Minibinder swaps against a TrmB N-terminal domain protein

The site is a helical surface on which nonpolar side chains lie among charged ones. A binder has to cover the greasy parts without burying a charge that lacks a partner. The target is a transcription regulator TrmB N-terminal domain-containing protein from Candidatus Naiadarchaeales, possibly just one domain of it, and the binder is a 63-residue miniprotein.

Target sequence: MKEHVEYLQNLGLTEYQSRALIVLFAKRELSAEEICKFSGIPQTKIYQVMNTLRDKELIECTISKPRIYRCAEPLEVLNTLIQKVMKRLEWLKNAKRDQIKKIKAIDLQVVTKEKVHPMFNTDLEIEA

Starting binder: SGPIAEMMRFLNRSERKEYVFVLFMQYMENRGEGLSMEEILSELDPEDQRLFLRYVALFEEDQ

A model of the two together, with the target as the first chain:
Amino acid sequence: MKEHVEYLQNLGLTEYQSRALIVLFAKRELSAEEICKFSGIPQTKIYQVMNTLRDKELIECTISKPRIYRCAEPLEVLNTLIQKVMKRLEWLKNAKRDQIKKIKAIDLQVVTKEKVHPMFNTDLEIEA
Amino acid sequence: SGPIAEMMRFLNRSERKEYVFVLFMQYMENRGEGLSMEEILSELDPEDQRLFLRYVALFEEDQ
């Protein structure tokens, strides 16, 4: 149980989200109350946790009450999480790379303008 | 430097931990057909190398 929680946290889930998902891996279909019982998630947190897991498309629930929560096959859920992590990391890499390129272009323009105004260098506290 | 090292240069510590775990999961899935452990480790800094090897050790204990 503890190792499986750590693995899911490494894939981007909180501890409570990981506990809820592991309980569903084992028992397949549960109410929110049953999930709290088996996972130790406080009842005040359970619906926020389950809503987040639904938004991540890792679980589903019945429309009618009582709401019954279920997840797909564990391997399918794990592969979904892995792909989501990789897509996010690739997006972040590309976004950060683009930001650095824009910053370097601005720095070149600033350096060129500062070179035109050397007389204000004495009190400008240029860190170079 | 290879594609793993390039990815790492743009990631903060939390993001790097996630990526190391993804690399581990992919390594285990592709045993013998993908990148070798040595190839992966050669692109990681020492902190991430230790983390990757910890995942390998934990997985082997679960056998």

All structures and changes in binding here come from computation, and none has been checked by experiment. Each variant is made from, and compared with, the parent, meaning the best design so far. Swaps always refer to binder residues. The first parent is the starting design, which the calculation cannot place reliably on the target.

Variant 1. E15Q removes a negative charge from helix 2, and Y55S replaces an aromatic ring in helix 4 with a small polar group. Neither old residue has a known target partner. The pair is inferior by the score and is dropped. Placement stays uncertain, and the two effects cannot be separated.

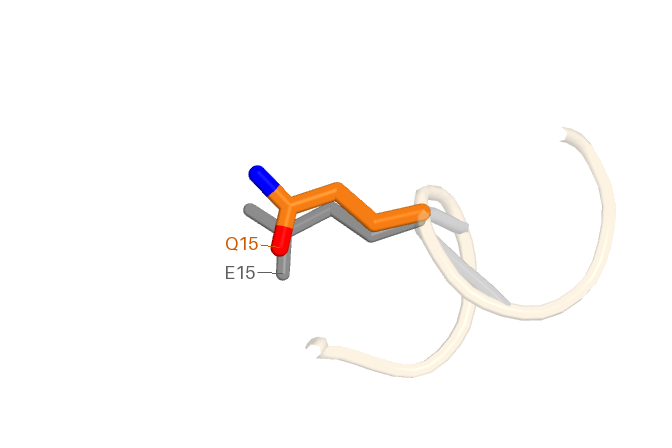
E15Q, with the old binder overlaid on the new pose and no target residue near enough to draw; close-ups show the old side chain gray, the new one orange and target residues blue. In every panel, a dashed line is a polar contact in that particular model; the text follows the consensus of the predictions, so the two can differ.

Variant 2. E15D shortens an acidic side chain, while M25I exchanges a flexible methionine for a branched residue, both in helix 2. The calculation disfavors the combination. No dependable binding mode emerges, so contacts offer no explanation.

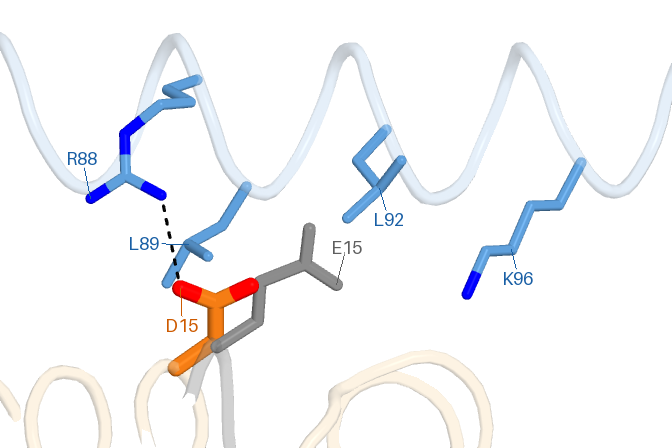
E15D with target Arg88, Leu89, Leu92 and Lys96.

Variant 3. M7A trims a methionine in helix 1, and E18F puts an aromatic ring in place of an acid in helix 2. Together they are predicted to impair binding. This variant also lacks a trustworthy pose, and either swap could be responsible.

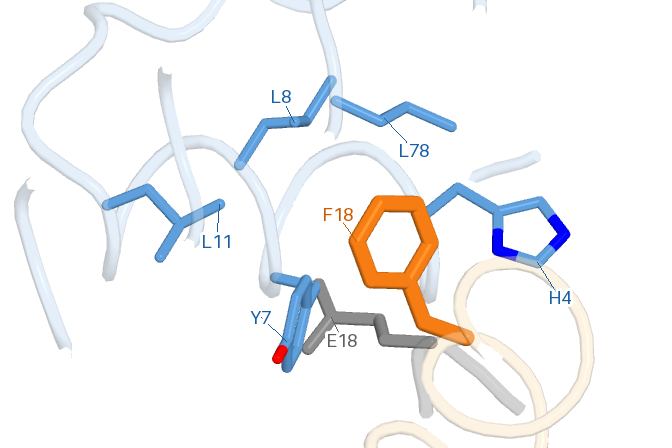
E18F, with the old binder overlaid on the new pose, beside target His4, Tyr7, Leu8, Leu11 and Leu78.

Variant 4. F10V reduces a phenylalanine in helix 1 to a small branched side chain. By the score, the result is inferior. Lost nonpolar surface is a possible cause, but there is no settled interface to check this against.

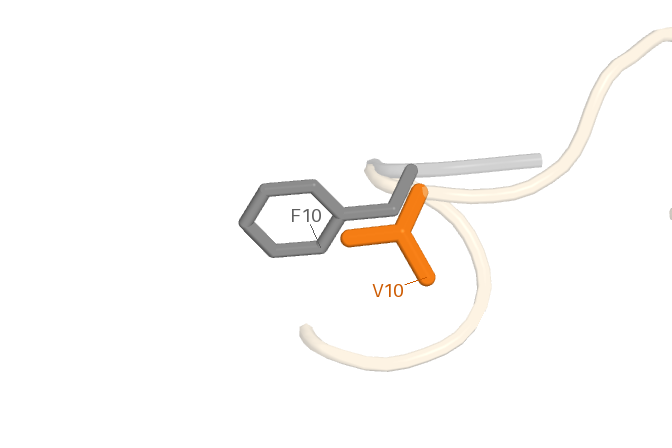
F10V, with the old binder overlaid on the new pose and no target residue in range.

Variant 5. E15R reverses the charge at position 15 in helix 2. This swap is disfavored by the calculation. The binder still has no definite place on the target, so no particular repulsion can be blamed.

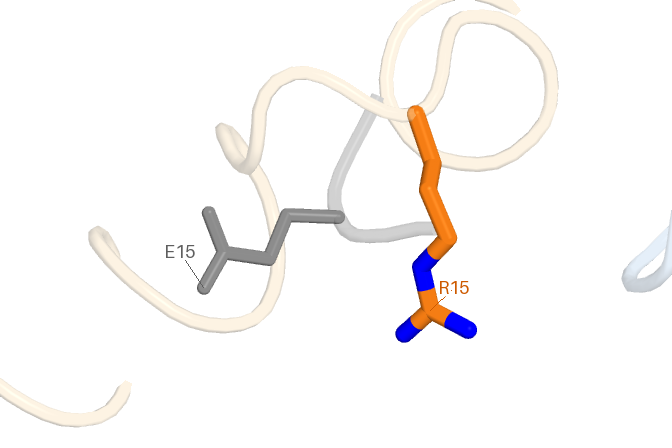
E15R, with the old binder overlaid on the new pose and no target residue nearby.

Variant 6. F59L trades a ring in helix 4 for a smaller aliphatic group. The score is essentially unchanged, and the parent stays. The position remains hydrophobic and the pose remains unresolved.

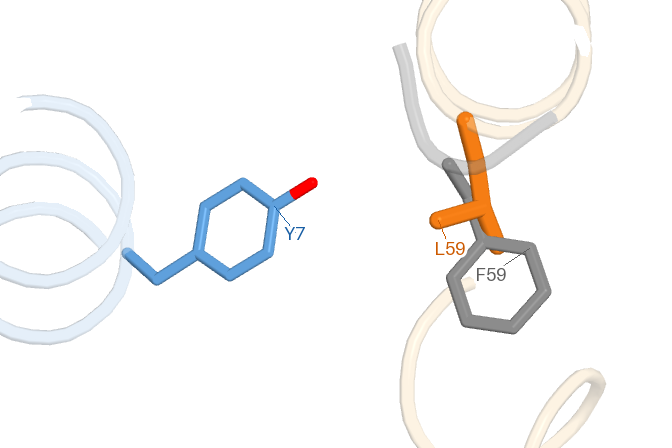
F59L with target Tyr7.

Variant 7. Y55L removes the ring and hydroxyl of Tyr55 in helix 4 but keeps a nonpolar side chain. The swap is predicted to impair binding, and docking is still ambiguous. Both variants lacking Tyr55 fare worse, perhaps because it supports the binder's own fold.

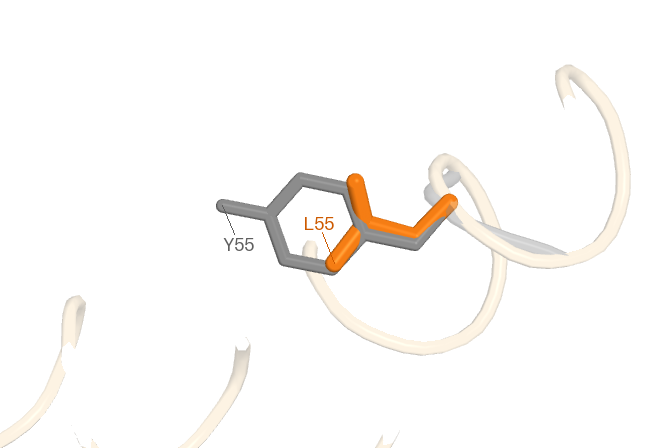
Y55L, with the old binder overlaid on the new pose and no target residue close enough to show.

Variant 8. L11Q places a polar amide in the loop between helices 1 and 2. The calculation disfavors it. The leucine's hydrophobicity may be useful, though neither design gives a firm pose to show how.

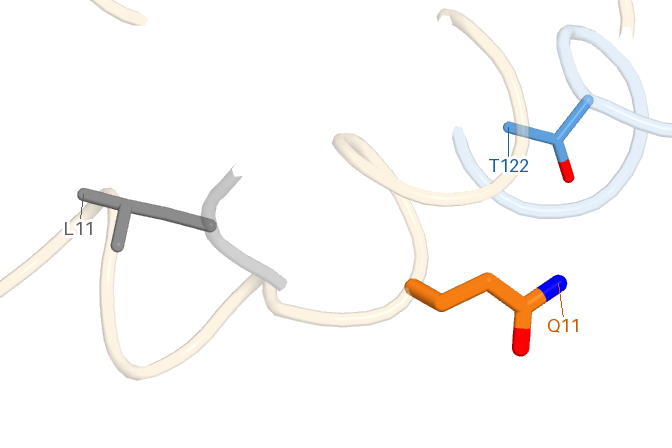
L11Q, with the old binder overlaid on the new pose, beside target Thr122.

Variant 9. E18P replaces the glutamate in helix 2 with proline. This variant is inferior to the parent by the score, again without a credible pose. Proline cannot donate a backbone hydrogen bond and may disturb the helix.

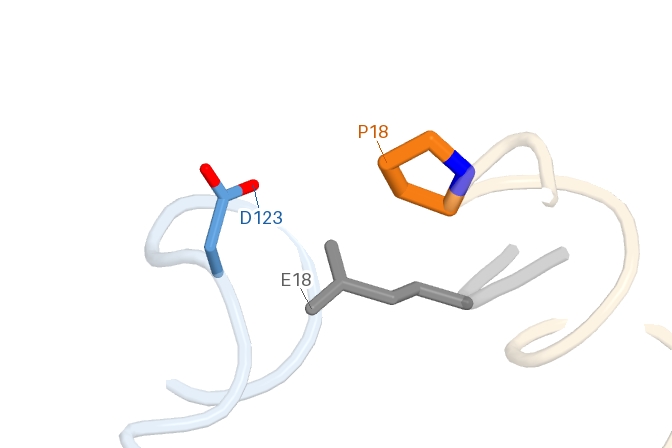
E18P, with the old binder overlaid on the new pose, beside target Asp123.

Variant 10. E18Q turns the same acid into a neutral amide, and Q26L makes a later position in helix 2 nonpolar. Neither old residue has an assignable contact. The pair is predicted to improve binding greatly, and it becomes the parent. A well-defined pose appears, with Gln18 lying against target Val85 and hydrogen bonding to target Arg88, while Leu26 only grazes target Ile82. An amide may be easier than a carboxylate to bury beside a valine, but neither swap is tested alone, so the credit is shared.

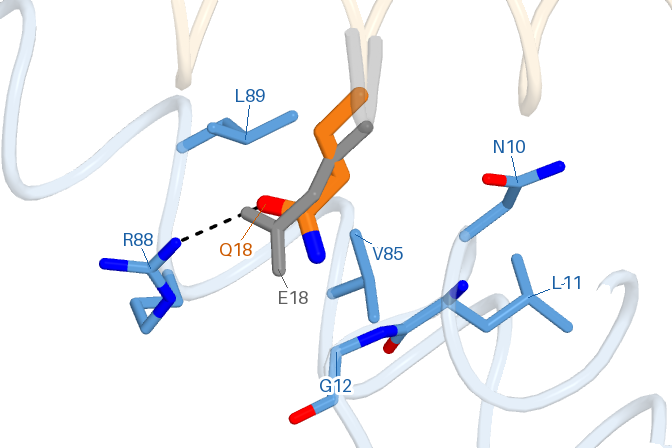
E18Q with target Asn10, Leu11, Gly12, Val85, Arg88 and Leu89.

Variant 11. F10V is made in the new parent, where Phe10 rests against target Lys93, Lys96, Arg97 and Ile100 and has a backbone hydrogen bond to Lys96. The calculation strongly disfavors the swap. The defined pose is lost. Lysine and arginine have long nonpolar stems, and valine is probably too small to cover them as the ring does.

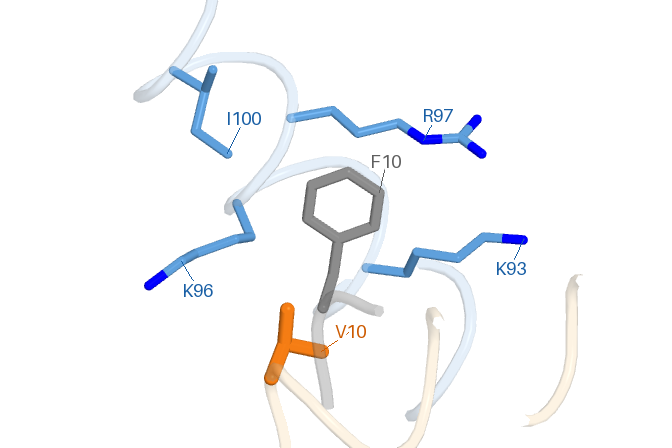
F10V with target Lys93, Lys96, Arg97 and Ile100.

Variant 12. E61A removes an acid in helix 4 that has no consistent contact with the target. Predicted binding is about the same, and the swap is not kept. Alanine makes no lasting contact either, which fits a position outside the interface.

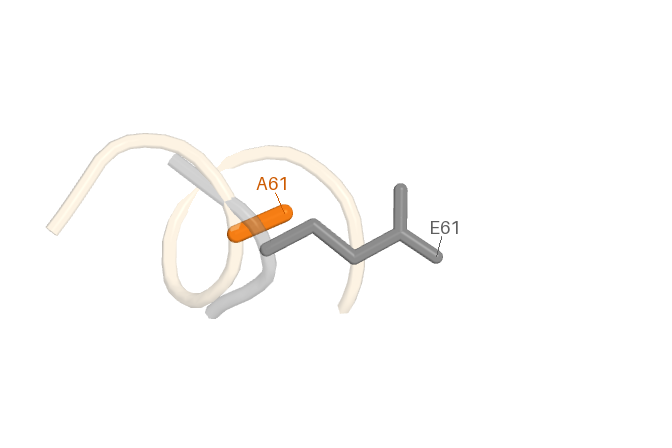
E61A, with no target residue near enough to draw.

Variant 13. Q18H substitutes an imidazole for the amide that touches target Val85 and hydrogen bonds to target Arg88. The variant is far inferior by the score. It can no longer be placed reliably. Histidine can also form hydrogen bonds, but its rigid ring probably cannot match the reach and geometry of glutamine.

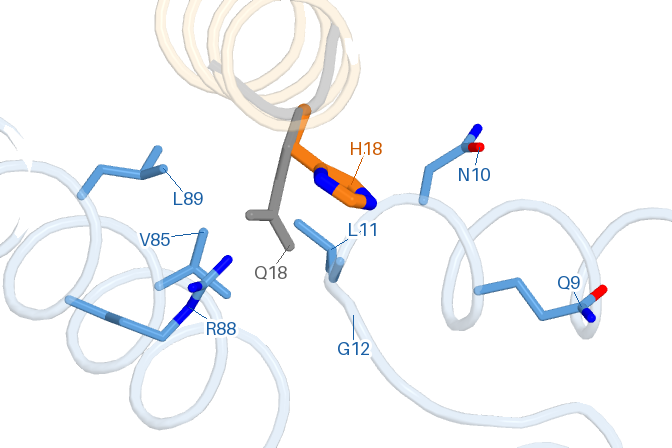
Q18H, with the variant overlaid on the earlier pose, among target Asn10, Leu11, Gly12, Val85, Arg88 and Leu89.

Variant 14. M25V shortens the helix 2 residue that leans on target Ile82, and R31P replaces a loop arginine with no regular target partner. The calculation favors the pair, and both swaps carry forward. Val25 touches target Tyr7 as well as Ile82, and binder Phe59 also gains contact with Tyr7. Pro31 stays clear of the target. Valine may allow a closer fit, or proline may stiffen the loop; this variant cannot distinguish the two.

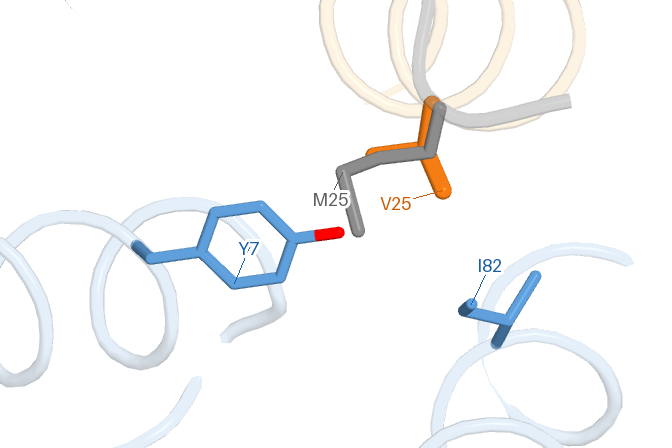
M25V with target Tyr7 and Ile82.

Variant 15. E15D shortens Glu15, which lies against target Leu89 and Leu92 and forms a salt bridge with target Lys96. The swap is predicted to improve binding, giving a new parent. Asp15 keeps the Leu89 contact and pairs with target Arg88 instead. Binder Leu11 picks up target Leu89, and binder Gln18 adds a hydrogen bond to the backbone of target Asn10. In exchange, binder Phe10 loses its backbone bond to Lys96, and binder Val22 leaves target Val85. The shorter acid seems to allow a better seating overall. The same swap was part of the disfavored variant 2, so its value may depend on the accompanying residues.

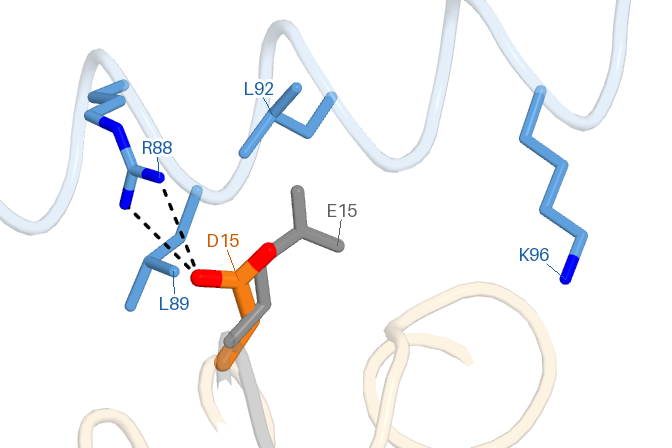
E15D with target Arg88, Leu89, Leu92 and Lys96.

Variant 16. F10V is applied to this parent, in which Phe10 still covers target Lys93, Lys96, Arg97 and Ile100. It is predicted to impair binding severely. The pose survives, and Val10 touches Lys93 and Lys96 with a backbone hydrogen bond to the latter, but it misses Arg97 and Ile100. The hydrogen bond apparently cannot make up for the lost packing, and valine has now fared worse in all three backgrounds.

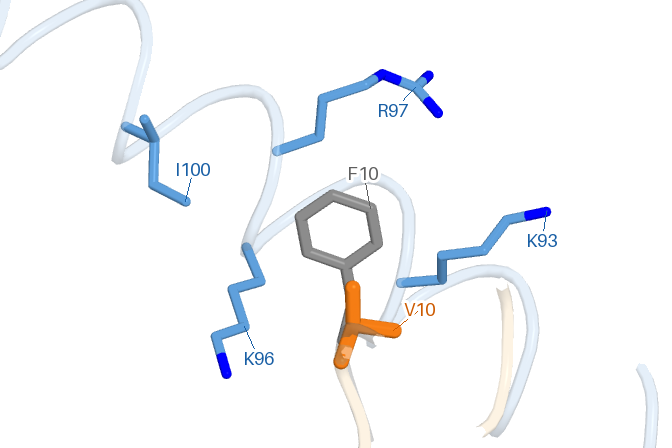
F10V beside target Lys93, Lys96, Arg97 and Ile100.

Variant 17. R9E reverses the charge of a helix 1 residue that has no persistent target contact. The calculation finds little difference, so Arg9 stays. Glu9 does not engage the target either, although binder Glu6 gains packing against target Lys93. Complementary charge seems to count for little without a direct partner.

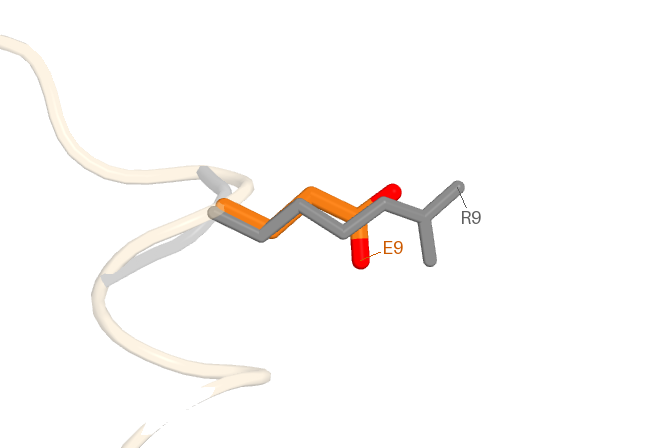
R9E, with no target residue in range.

Variant 18. L58K puts a positive charge in helix 4, replacing a leucine that does not steadily touch the target. The variant is superior by the score and is kept. Lys58 just brushes target Glu6, and binder Leu11 gains contact with target Leu92. Attraction to the acidic start of the target may help, but no salt bridge is seen and the contacts explain the gain only in part.

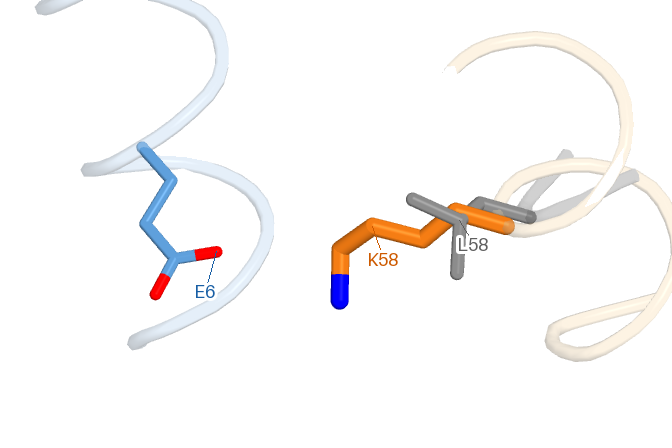
L58K with target Glu6.

Variant 18 is the best design overall. It carries E15D, E18Q, M25V, Q26L, R31P and L58K, is far superior to the start by the score, and has a confidently modelled interface.

Final binder: SGPIAEMMRFLNRSDRKQYVFVLFVLYMENPGEGLSMEEILSELDPEDQRLFLRYVAKFEEDQ

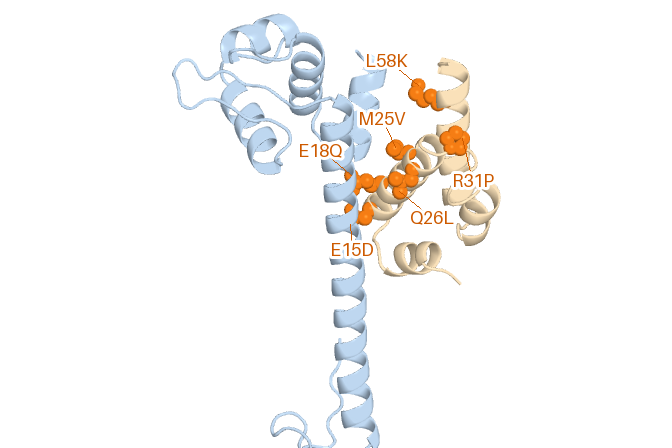
The final complex, with the target pale blue, the binder pale orange and side chains that differ from the start as orange spheres.

The predictions favor a binder that lays nonpolar side chains along the target helix running from Ile82 to Ile100. Binder position 10 needs a large side chain such as phenylalanine to span target Lys93, Lys96, Arg97 and Ile100. Binder Met7, Leu11, Tyr19 and Val22 together cover the stretch around target Met86, Leu89 and Leu92, while binder Phe21 and Val25 meet target Tyr7. Of these six, only position 25 is varied in a defined pose, and then with a second swap.

Among polar groups, the calculation favors glutamine at binder position 18, which in the final model hydrogen bonds to target Arg88 and the backbone of target Asn10 and Leu11. It also favors a short acid at position 15 to pair with Arg88 and, for less clear reasons, lysine at 58. Binder Glu6 supplies salt bridges to target Lys93 and Arg97.

The predictions argue against shrinking Phe10 or putting histidine at 18 and, with less structural support, against proline at 18, arginine at 15, glutamine at 11 or loss of Tyr55. The charge changes at binder positions 9 and 61 make little difference. Binder Asp62 remains close to target Glu3, a pairing of like charges that may be worth avoiding but is untested.